# Mutating an antibody Fv against a peroxiredoxin

The target was a peroxiredoxin from Spirosomataceae: MQTKKIEPSSGNGLKSFRPKALQASNTAPDFTILKANGSWQKLPETLENLPYFKLSQLIRLRPLVLSFYSPSWSSYGDIHLELLQKAHKRIKDIGAEILILTNVGPENLSRLTQKYKLSINICYDQNNQIARSFGIFSENYPIWKRTTGISEQVPLPATYIIMPNRLIIHDFVDEDFDNFFSIRELEAFIKVYLRN

The starting Fv, numbered sequentially along each chain, was: VH: QVQLVQSGAEVKKPGASVKVSCKGSGYTFTKYSIHWVRQAPGQRLEWIGEIFPGEGLPRYNQKFKGRVTLTVDISASTAYMELSSLRSEDTAVYYCARYRPLGGADQIWGQGTLVTVSS VL: DVVMTQSPLSLPVTPGEPASISCRSSQSLLGGLGKNGLNWYLQKPGQSPQLLIYGISNRASGVPDRFSGSGSGTDFTLKISRVEAEDVGVYYCMQHDFGSYTFGQGTKVEIK

Folding the sequences together gives this model.
């Protein structure tokens, strides 16, 4: 089995190289989350008083469905959020959590969560740094402009299942903005993990 | 060639239902949203709702919630809009339109379907 | 819901002269995040609507460069630099930044 290596920021030093999105069998980066950057419905008790924490601390006890979102995705974004909200109870009932990462700053995040009555943990990805580490964003290779006409810097649509040890067991990335993740697939992969 | 072809004109009585079809051809049906928009005589365009065939998830203008049902038949590449409990003010031309879920540059509109509601 | 208000509602024009149509939203469209949330349409007599401008300022395929869109926040403008006889019809702005689609009242452009 081939092991893929992703160097999205500085590996080869060539700015024209297309970044590769992380896939199942890759290890998720242990990125830092600033608590002030998110709207949290519930955090593990050990994290409630911390100003920041790592992904590994957030997911220590349960798998995470990590999903990238931008309101600049327009109707695509609306459908994406609706699917996540439909999935939320089902995913929690089988023992996992959902976190939404967005390029919307904390000021606008409050307006967004109120508008859509979001009940899911959502957090600002400042300057798309987390998206870059997942290979779904690059200033030097803006894939989204190819198919969309969006002038803002936005991540590609992506949804991952990440285990407590940060192993990615499922990936969905949509470079063309014309498909969506499957709730049934998310459930199936989580259930397989939980049986083992 | 990409096109949307709608079903023919309908005449209905108040209280009845109408189901308008919208058949897409020349493109991958499941990659685009289908929107429904109506225009009563001399009035502005009014959005009814949207459905994305790949997931089959409808979204509705709240004004029509409870009276409108959007569905798709993927194998026939056809979207349907059903409007129930018809009133005389529902007399309008009903359009379907294909939109990319993201962006707007690639829109195709159906020819329109006149629905007349009269006693 | 977001209300879109167009001005003027009727616009008689002389061919060869410029025309300008204003559209105002009742709420600020999502700043830079809502750039593709405002479109302009032309509905010629007896026809389906056709897209002219998407994302505030991007011309749709086949639309002449005499059409331009601009604006931000709550105020948006469609300009026709030199009106031609084929430009008659009703122009609509439309927003879709808030998970719903809302059209303005329409501006009827006709030859004087």
């Amino acid at each position: 089995m081939q092991t893929k290596k992703i160097e999205p920021s500085s590996g080869n030093g060539l700015k024209s190289f297309r970044p590769k999105a992380l896939q199942a069998s890759n290890t998720a980066p242990d990125f830092t989350i600033l608590k002030a950057n998110g709207s949290w419905q519930k955090l593990p008790e050990t994290l409630e008083n911390l100003p920041y924490f790592k992904l590994s601390q957030l997911i220590r006890l349960r798998p995470l469905v990590l999903s990238f979102y931008s309101p600049s995705w327009s109707s695509y974004g609306d459908i994406h959020l609706e699917l996540l909200q439909k999935a939320h109870k089902r995913i929690k009932d089988i023992g996992a959590e959902i976190l939404i990462l967005t390029n919307v700053g904390p000021e606008n995040l409050s307006r967004l969560t109120q508008k859509y009555k979001l009940s899911i943990n959502i957090c600002y990805d400042q300057n798309n740094q987390i998206a870059r580490s997942f290979g779904i964003f690059s200033e030097n290779y803006p894939i989204w402009k190819r198919t969309t006409g969006i002038s803002e810097q936005v991540p590609l649509p992506a949804t991952y299942i990440i285990m407590p040890n940060r192993l990615i067991i499922h990936d969905f990335v949509d470079e063309d903005f014309d498909n969506f993740f499957s709730i049934r697939e998310l459930e199936a992969f989580i259930k397989v993990y939980l049986r083992n | 060639q990409v096109q949307l072809v709608q079903s023919g004109a309908e005449v209905k009585k108040p209280g009845a239902s109408v189901k308008v079809s919208c058949k897409g051809s020349g493109y991958t049906f499941t990659k685009y949203s289908i929107h429904w928009v109506r225009q009563a005589p001399g009035q502005r365009l009014e959005w009814i709702g949207e459905i994305f065939p790949g997931e089959g998830l409808p979204r509705y203008n709240q004004k029509f919630k409870g009276r409108v049902t959007l569905t798709v038949d993927i194998s026939a590449s056809t979207a349907y809009m059903e409007l129930s409990s018809l009133r005389s003010e529902d007399t309008a031309v009903y359009y379907c339109a294909r939109y990319r879920p993201l962006g707007g540059a690639d829109q195709i509109w159906g020819q329109g379907t006149l629905v007349t509601v009269s006693s | 819901d977001v209300v879109m208000t167009q001005s003027p509602l009727s616009l008689p024009v002389t061919p060869g002269e410029p025309a300008s149509i204003s559209c105002r939203s009742s709420q600020s469209l999502l700043g830079g995040l809502g750039k593709n949330g405002l479109n302009w349409y032309l509905q010629k007599p007896g026809q389906s609507p056709q897209l002219l401008i998407y994302g505030i300022s991007n011309r749709a395929s086949g639309v002449p460069d005499r059409f331009s869109g601009s604006g931000s926040g709550t105020d948006f403008t469609l300009k026709i630099s030199r009106v031609e006889a084929e430009d008659v019809g009703v122009y609509y702005c439309m927003q879709h930044d808030f998970g719903s689609y809302t059209f303005g009242q329409g501006t009827k452009v006709e030859i004087k």

Every structure and outcome here was computed rather than measured, with each effect judged by comparing predicted interfaces.

1. The first variant made the mutation VH R59->K in CDR-H2, where the arginine lay against target E82. The result was expected to be a weaker binder, so the starting design remained the parent sequence. The variant could not be placed reliably on the target. Lysine keeps the positive charge, which suggests that arginine's reach or its broad guanidinium group mattered.

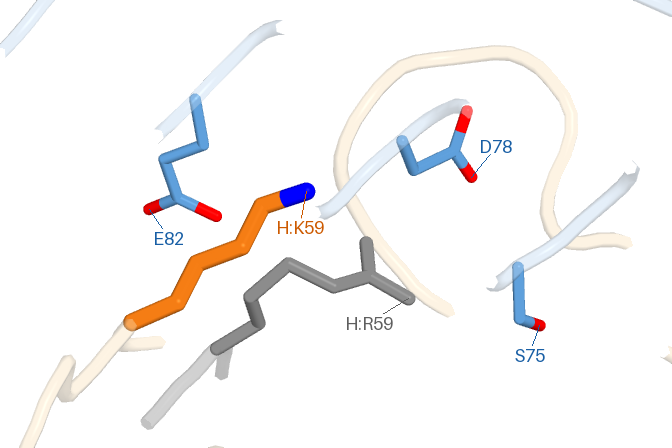
VH R59->K, with the old side chain in gray, the new one in orange, and target S75, D78 and E82 in blue. In every panel, a dashed line is a polar contact in that particular model; the discussion ignores those that don't recur across predictions.

2. VL G34->Y put an aromatic ring on a CDR-L1 glycine that only grazed target E152. This was predicted to be severely damaging and was dropped. No dependable binding geometry emerged. The loop may have lacked room for the ring, or needed a backbone shape that glycine adopts most easily.

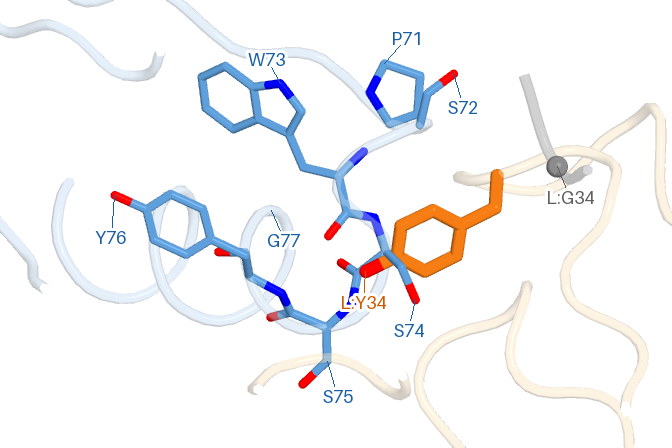
VL G34->Y, overlaid on the parent's pose, beside target residues P71 through G77.

3. Next came VH L102->V in CDR-H3 together with VL H96->Y in CDR-L3. The leucine sat among target W73, T148, I150 and F177, and the histidine hydrogen-bonded to target S74. This variant was expected to be a much stronger binder and became the parent sequence. VH V102 kept the same neighbors and added a backbone hydrogen bond to target S74, against which VL Y96 now rested. VH R100 gained a hydrogen bond to the backbone of target T147, while VL D97 lost its backbone bond to target K115. The shorter valine may have let CDR-H3 settle closer, but neither mutation was tried alone.

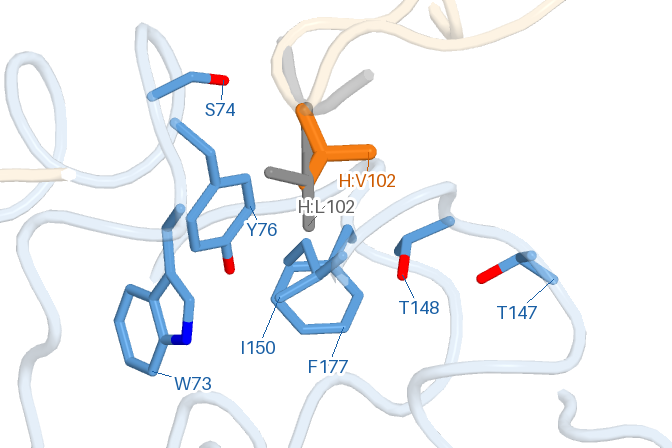
VH L102->V among target W73, S74, T148, I150 and F177.

4. VH R59->Y was paired with VL N36->E. In the new parent, the arginine hydrogen-bonded to target S75, formed a salt bridge with D78 and leaned on E82; the asparagine brushed target I150 and E152. The pair was predicted to be highly damaging and was discarded. Its placement was too uncertain to read contacts from, but removing a positive charge and adding a negative one, both near acidic target residues, plausibly spoiled the charge match.

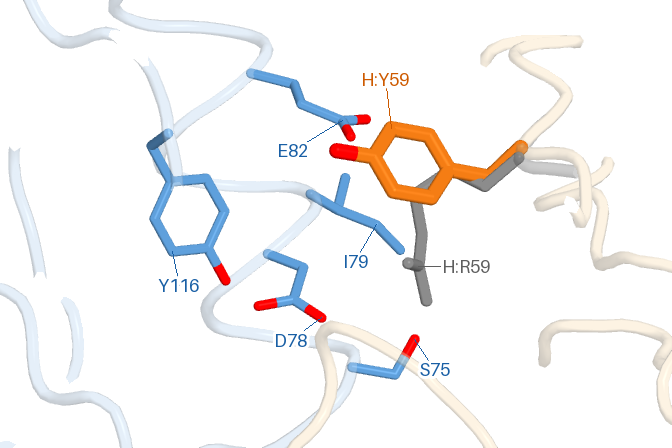
VH R59->Y, superimposed on the parent's pose, near target S75, D78 and E82.

5. This variant combined VL G34->V with VL Y101->L, replacing residues in light contact with target S72 and S75, respectively. A far weaker binder was expected, and the parent sequence stayed. There was no trustworthy pose to inspect. A need for glycine at VL 34 would fit both this result and variant 2, although losing the tyrosine could also have contributed.

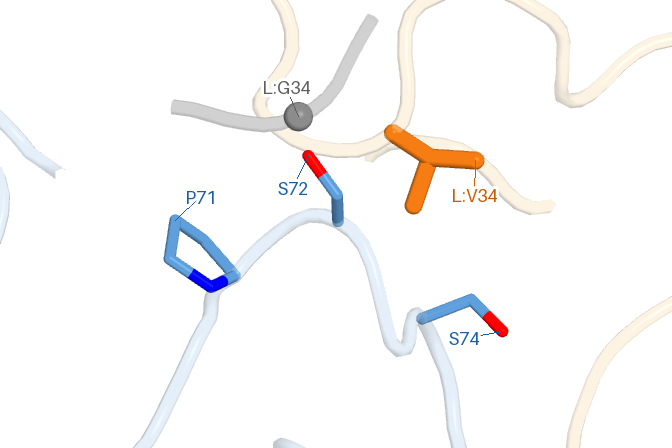
VL G34->V next to target P71, S72 and S74.

6. VL G32->M and VL F98->Q were tried together. The glycine skimmed target N108, while the phenylalanine lay against target L112, K115 and Y116. The mutations were predicted to be tolerated, with essentially no change, and were not carried forward. VL M32 reached target R111, VL Q98 kept only target K115, and VH L57 lost its packing against target L83. Either the aromatic ring was dispensable or the methionine made up for it.

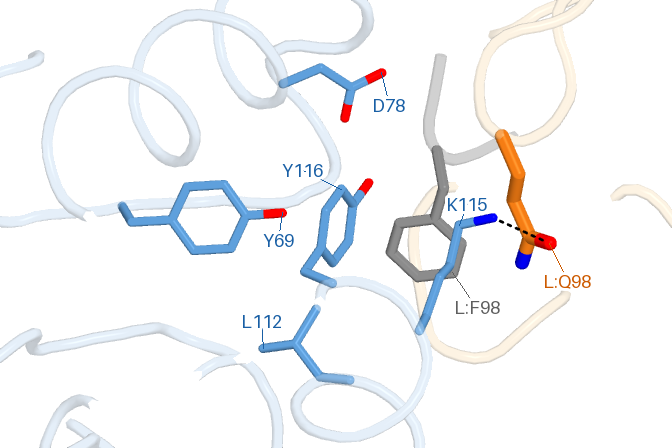
VL F98->Q facing target L112, K115 and Y116.

7. VH V102->S came with VL G31->H. The valine occupied the patch formed by target W73, T148, I150 and F177 and bonded to S74, whereas the glycine had no consistent partner. The prediction was for a much weaker binder, so neither was kept. Serine retained only target T148 and F177, and the histidine's backbone bonded to target R111. Contacts from VH E55, VH R100 and VL F98 also disappeared. A small polar side chain probably filled this largely hydrophobic patch poorly, though the histidine may have shared the blame.

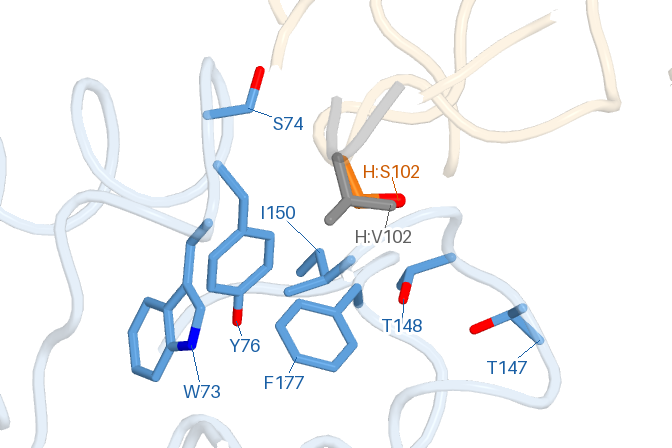
VH V102->S with target W73, T148, I150 and F177.

8. The mutations here were VH K31->Y and VH G103->Q. The lysine formed a salt bridge with target D178, and the glycine lay just within reach of target S74. Together they were predicted to be very damaging and were set aside. Tyrosine still touched target D178 but could not pair with its charge, and glutamine added no firm contact. VL N36 gained a hydrogen bond to target E152, while VH V102 lost its bond to target S74. The missing salt bridge, a disturbed CDR-H3, or both could explain the result.

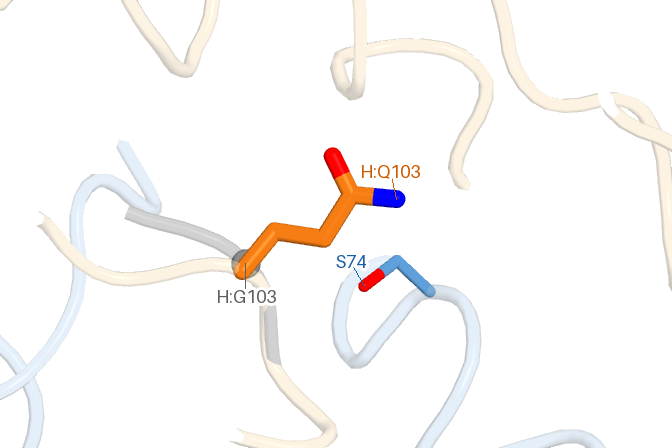
VH G103->Q beside target S74.

9. VH E50->D shortened a CDR-H2 side chain that hydrogen-bonded to target S75. The variant was expected to be a weaker binder, and glutamate was retained. Aspartate made no stable contact with the target. It carries the same charge but is one methylene shorter, so it most likely fell short of the serine.

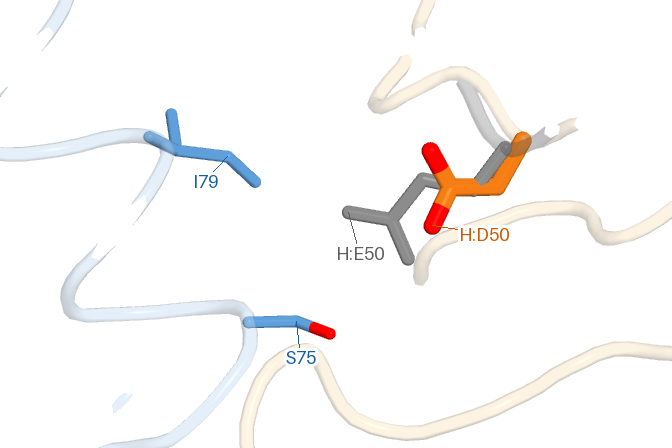
VH E50->D near target S75 and I79.

10. VH K31->E reversed the charge of the lysine paired with target D178, while VL G31->Q changed a glycine with no regular target contact. This combination was predicted to be strongly damaging and went no further. The Fv's position was left uncertain. Repulsion from target D178 was a reasonable suspect, and variant 8 had also given up that salt bridge, but both variants carried a second mutation.

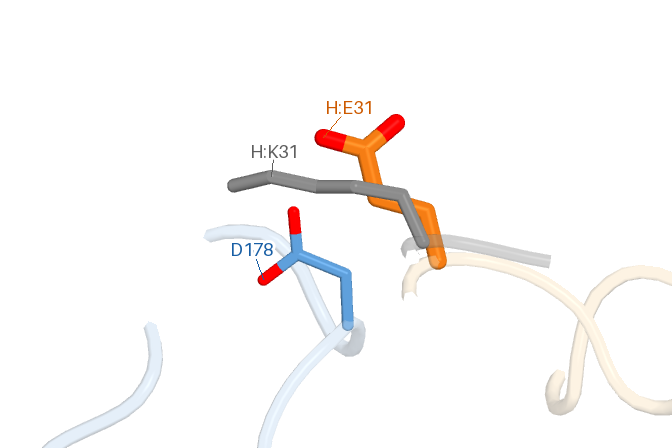
VH K31->E opposite target D178.

11. VH P101->I was combined with VL L33->W. The proline rested on target Y76 and made backbone-to-backbone hydrogen bonds with S75 and Y76; the leucine touched target N108. Compared with the parent sequence, which was kept, this was expected to be a far weaker binder. Isoleucine held on to target Y76, reached F180 and bonded to S74 instead of S75, while tryptophan covered target P71, V104 and L112. VH V102 lost its bond to target S74. The added packing did not explain the decline, but proline's rigidity may have helped keep the two backbones aligned.

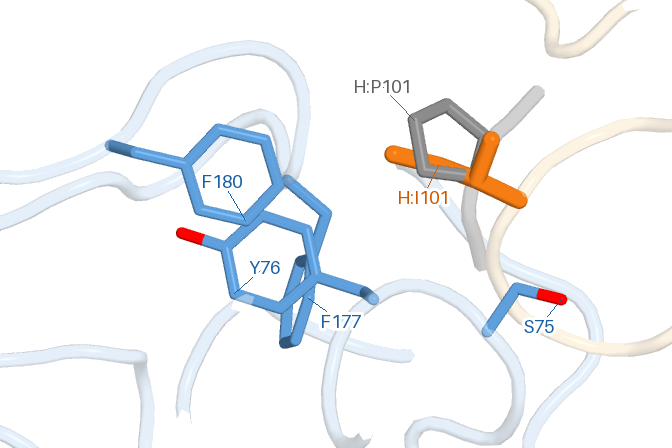
VH P101->I with target S75, Y76, F177 and F180.

12. VH L57->T and VL D97->E changed a leucine that sat against target L83 and an aspartate that grazed target K115. They were predicted to be damaging and were not adopted. Threonine only brushed target E82 and K86, and glutamate engaged target K115 no better. Contacts were also lost between VH R59 and target E82, VH V102 and target S74, and VL F98 and target K115. Giving up the hydrophobic leucine pairing may have contributed, although that contact had vanished in variant 6 without a net cost.

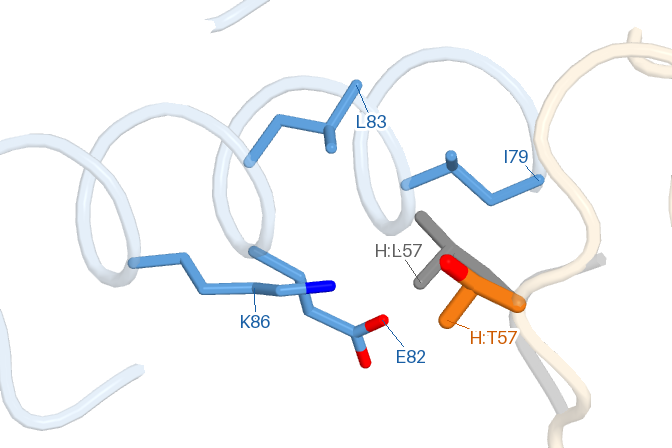
VH L57->T alongside target I79, E82, L83 and K86.

13. VL F98->L, on its own, replaced the ring lying against target L112, K115 and Y116. The mutation was predicted to be advantageous and entered the parent sequence. Leucine kept target K115 and Y116. Elsewhere, VH F52 and VH P101 picked up target I79 and VL L30 met target N108, while VH E55 let go of target F180 and VH V102 of target I150. A smaller side chain that was still hydrophobic may have allowed the whole Fv to seat more favorably.

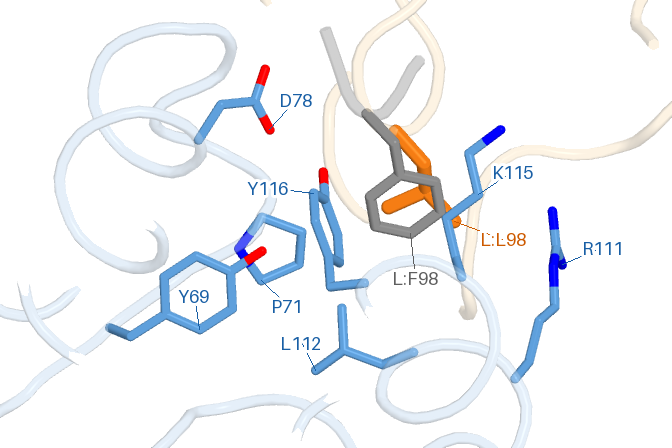
VL F98->L near target R111, L112, K115 and Y116.

14. VH R100->E was tested with VL G34->A. The arginine lay against target M1 and T147 and hydrogen-bonded to the backbones of T147 and D176. The glycine's backbone now bonded to target S72 and E152. A weaker binder was expected, leaving the parent sequence unchanged. Glutamate traded the arginine's contacts for a hydrogen bond to target T148, and alanine kept only the bond to target E152. Among other gains and losses, VH G103 bonded to target S74 in place of VH V102, and VH R59 lost its bond to target S75. Either mutation could have been responsible, since a carboxylate cannot donate hydrogen bonds to backbone carbonyls and even a methyl group might crowd CDR-L1.

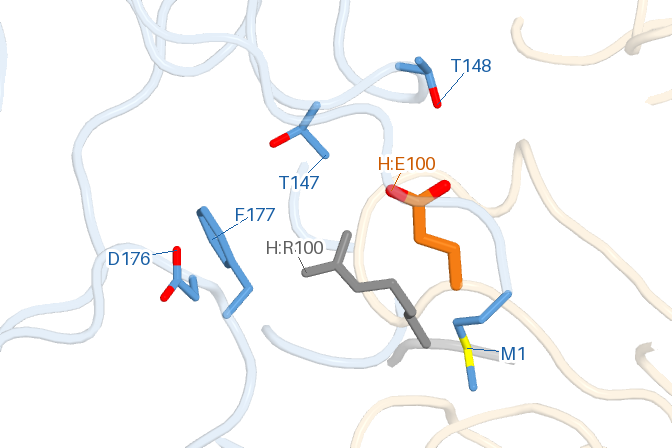
VH R100->E with target M1, T147, T148 and D176.

The best design overall was variant 13, carrying VH L102->V, VL H96->Y and VL F98->L. Its interface was predicted with confidence, and it was expected to be a much stronger binder than the starting Fv.

Its sequence was: VH: QVQLVQSGAEVKKPGASVKVSCKGSGYTFTKYSIHWVRQAPGQRLEWIGEIFPGEGLPRYNQKFKGRVTLTVDISASTAYMELSSLRSEDTAVYYCARYRPVGGADQIWGQGTLVTVSS VL: DVVMTQSPLSLPVTPGEPASISCRSSQSLLGGLGKNGLNWYLQKPGQSPQLLIYGISNRASGVPDRFSGSGSGTDFTLKISRVEAEDVGVYYCMQYDLGSYTFGQGTKVEIK

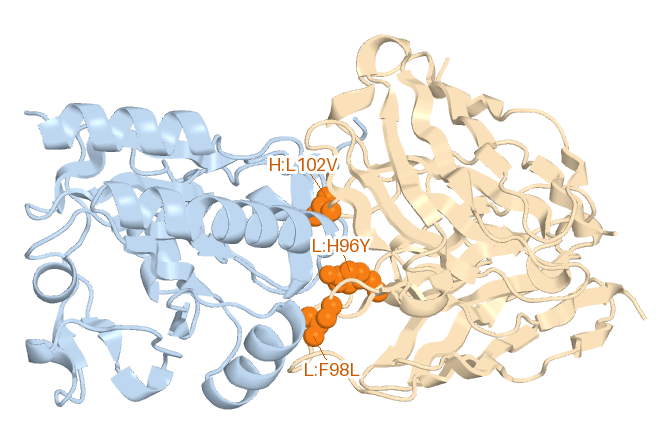
The whole final complex, with the target in pale blue, the Fv in pale orange, and the side chains that differ from the start as orange spheres.

The predictions favored a CDR-H3 fitted closely to target residues W73 through Y76. That meant proline at VH 101 and a compact hydrophobic side chain, valine, at VH 102 against target W73, T148 and F177. The backbone bond from VH V102 to target S74 was missing in several variants predicted to be weaker. In CDR-L3, the preferred design had tyrosine at VL 96, hydrogen-bonding to target S74, D78 and Y116, and leucine at VL 98 against target K115 and Y116.

Around that center, the predictions favored positive side chains facing the target's acids: arginine at VH 59 for target D78 and E82, and lysine at VH 31 near target D178. They also favored glutamate at VH 50, long enough to reach target S75, arginine at VH 100 to bond with the target backbone, and glycine at VL 34. The evidence for VH 31, 100, 101 and 102 and for VL 96 came only from paired mutations, so it was less certain. The changes to avoid, by these predictions, were new negative charges near acidic target residues, a small polar residue at VH 102, a side chain at VL 34, and even charge-preserving shortening at VH 50 or VH 59.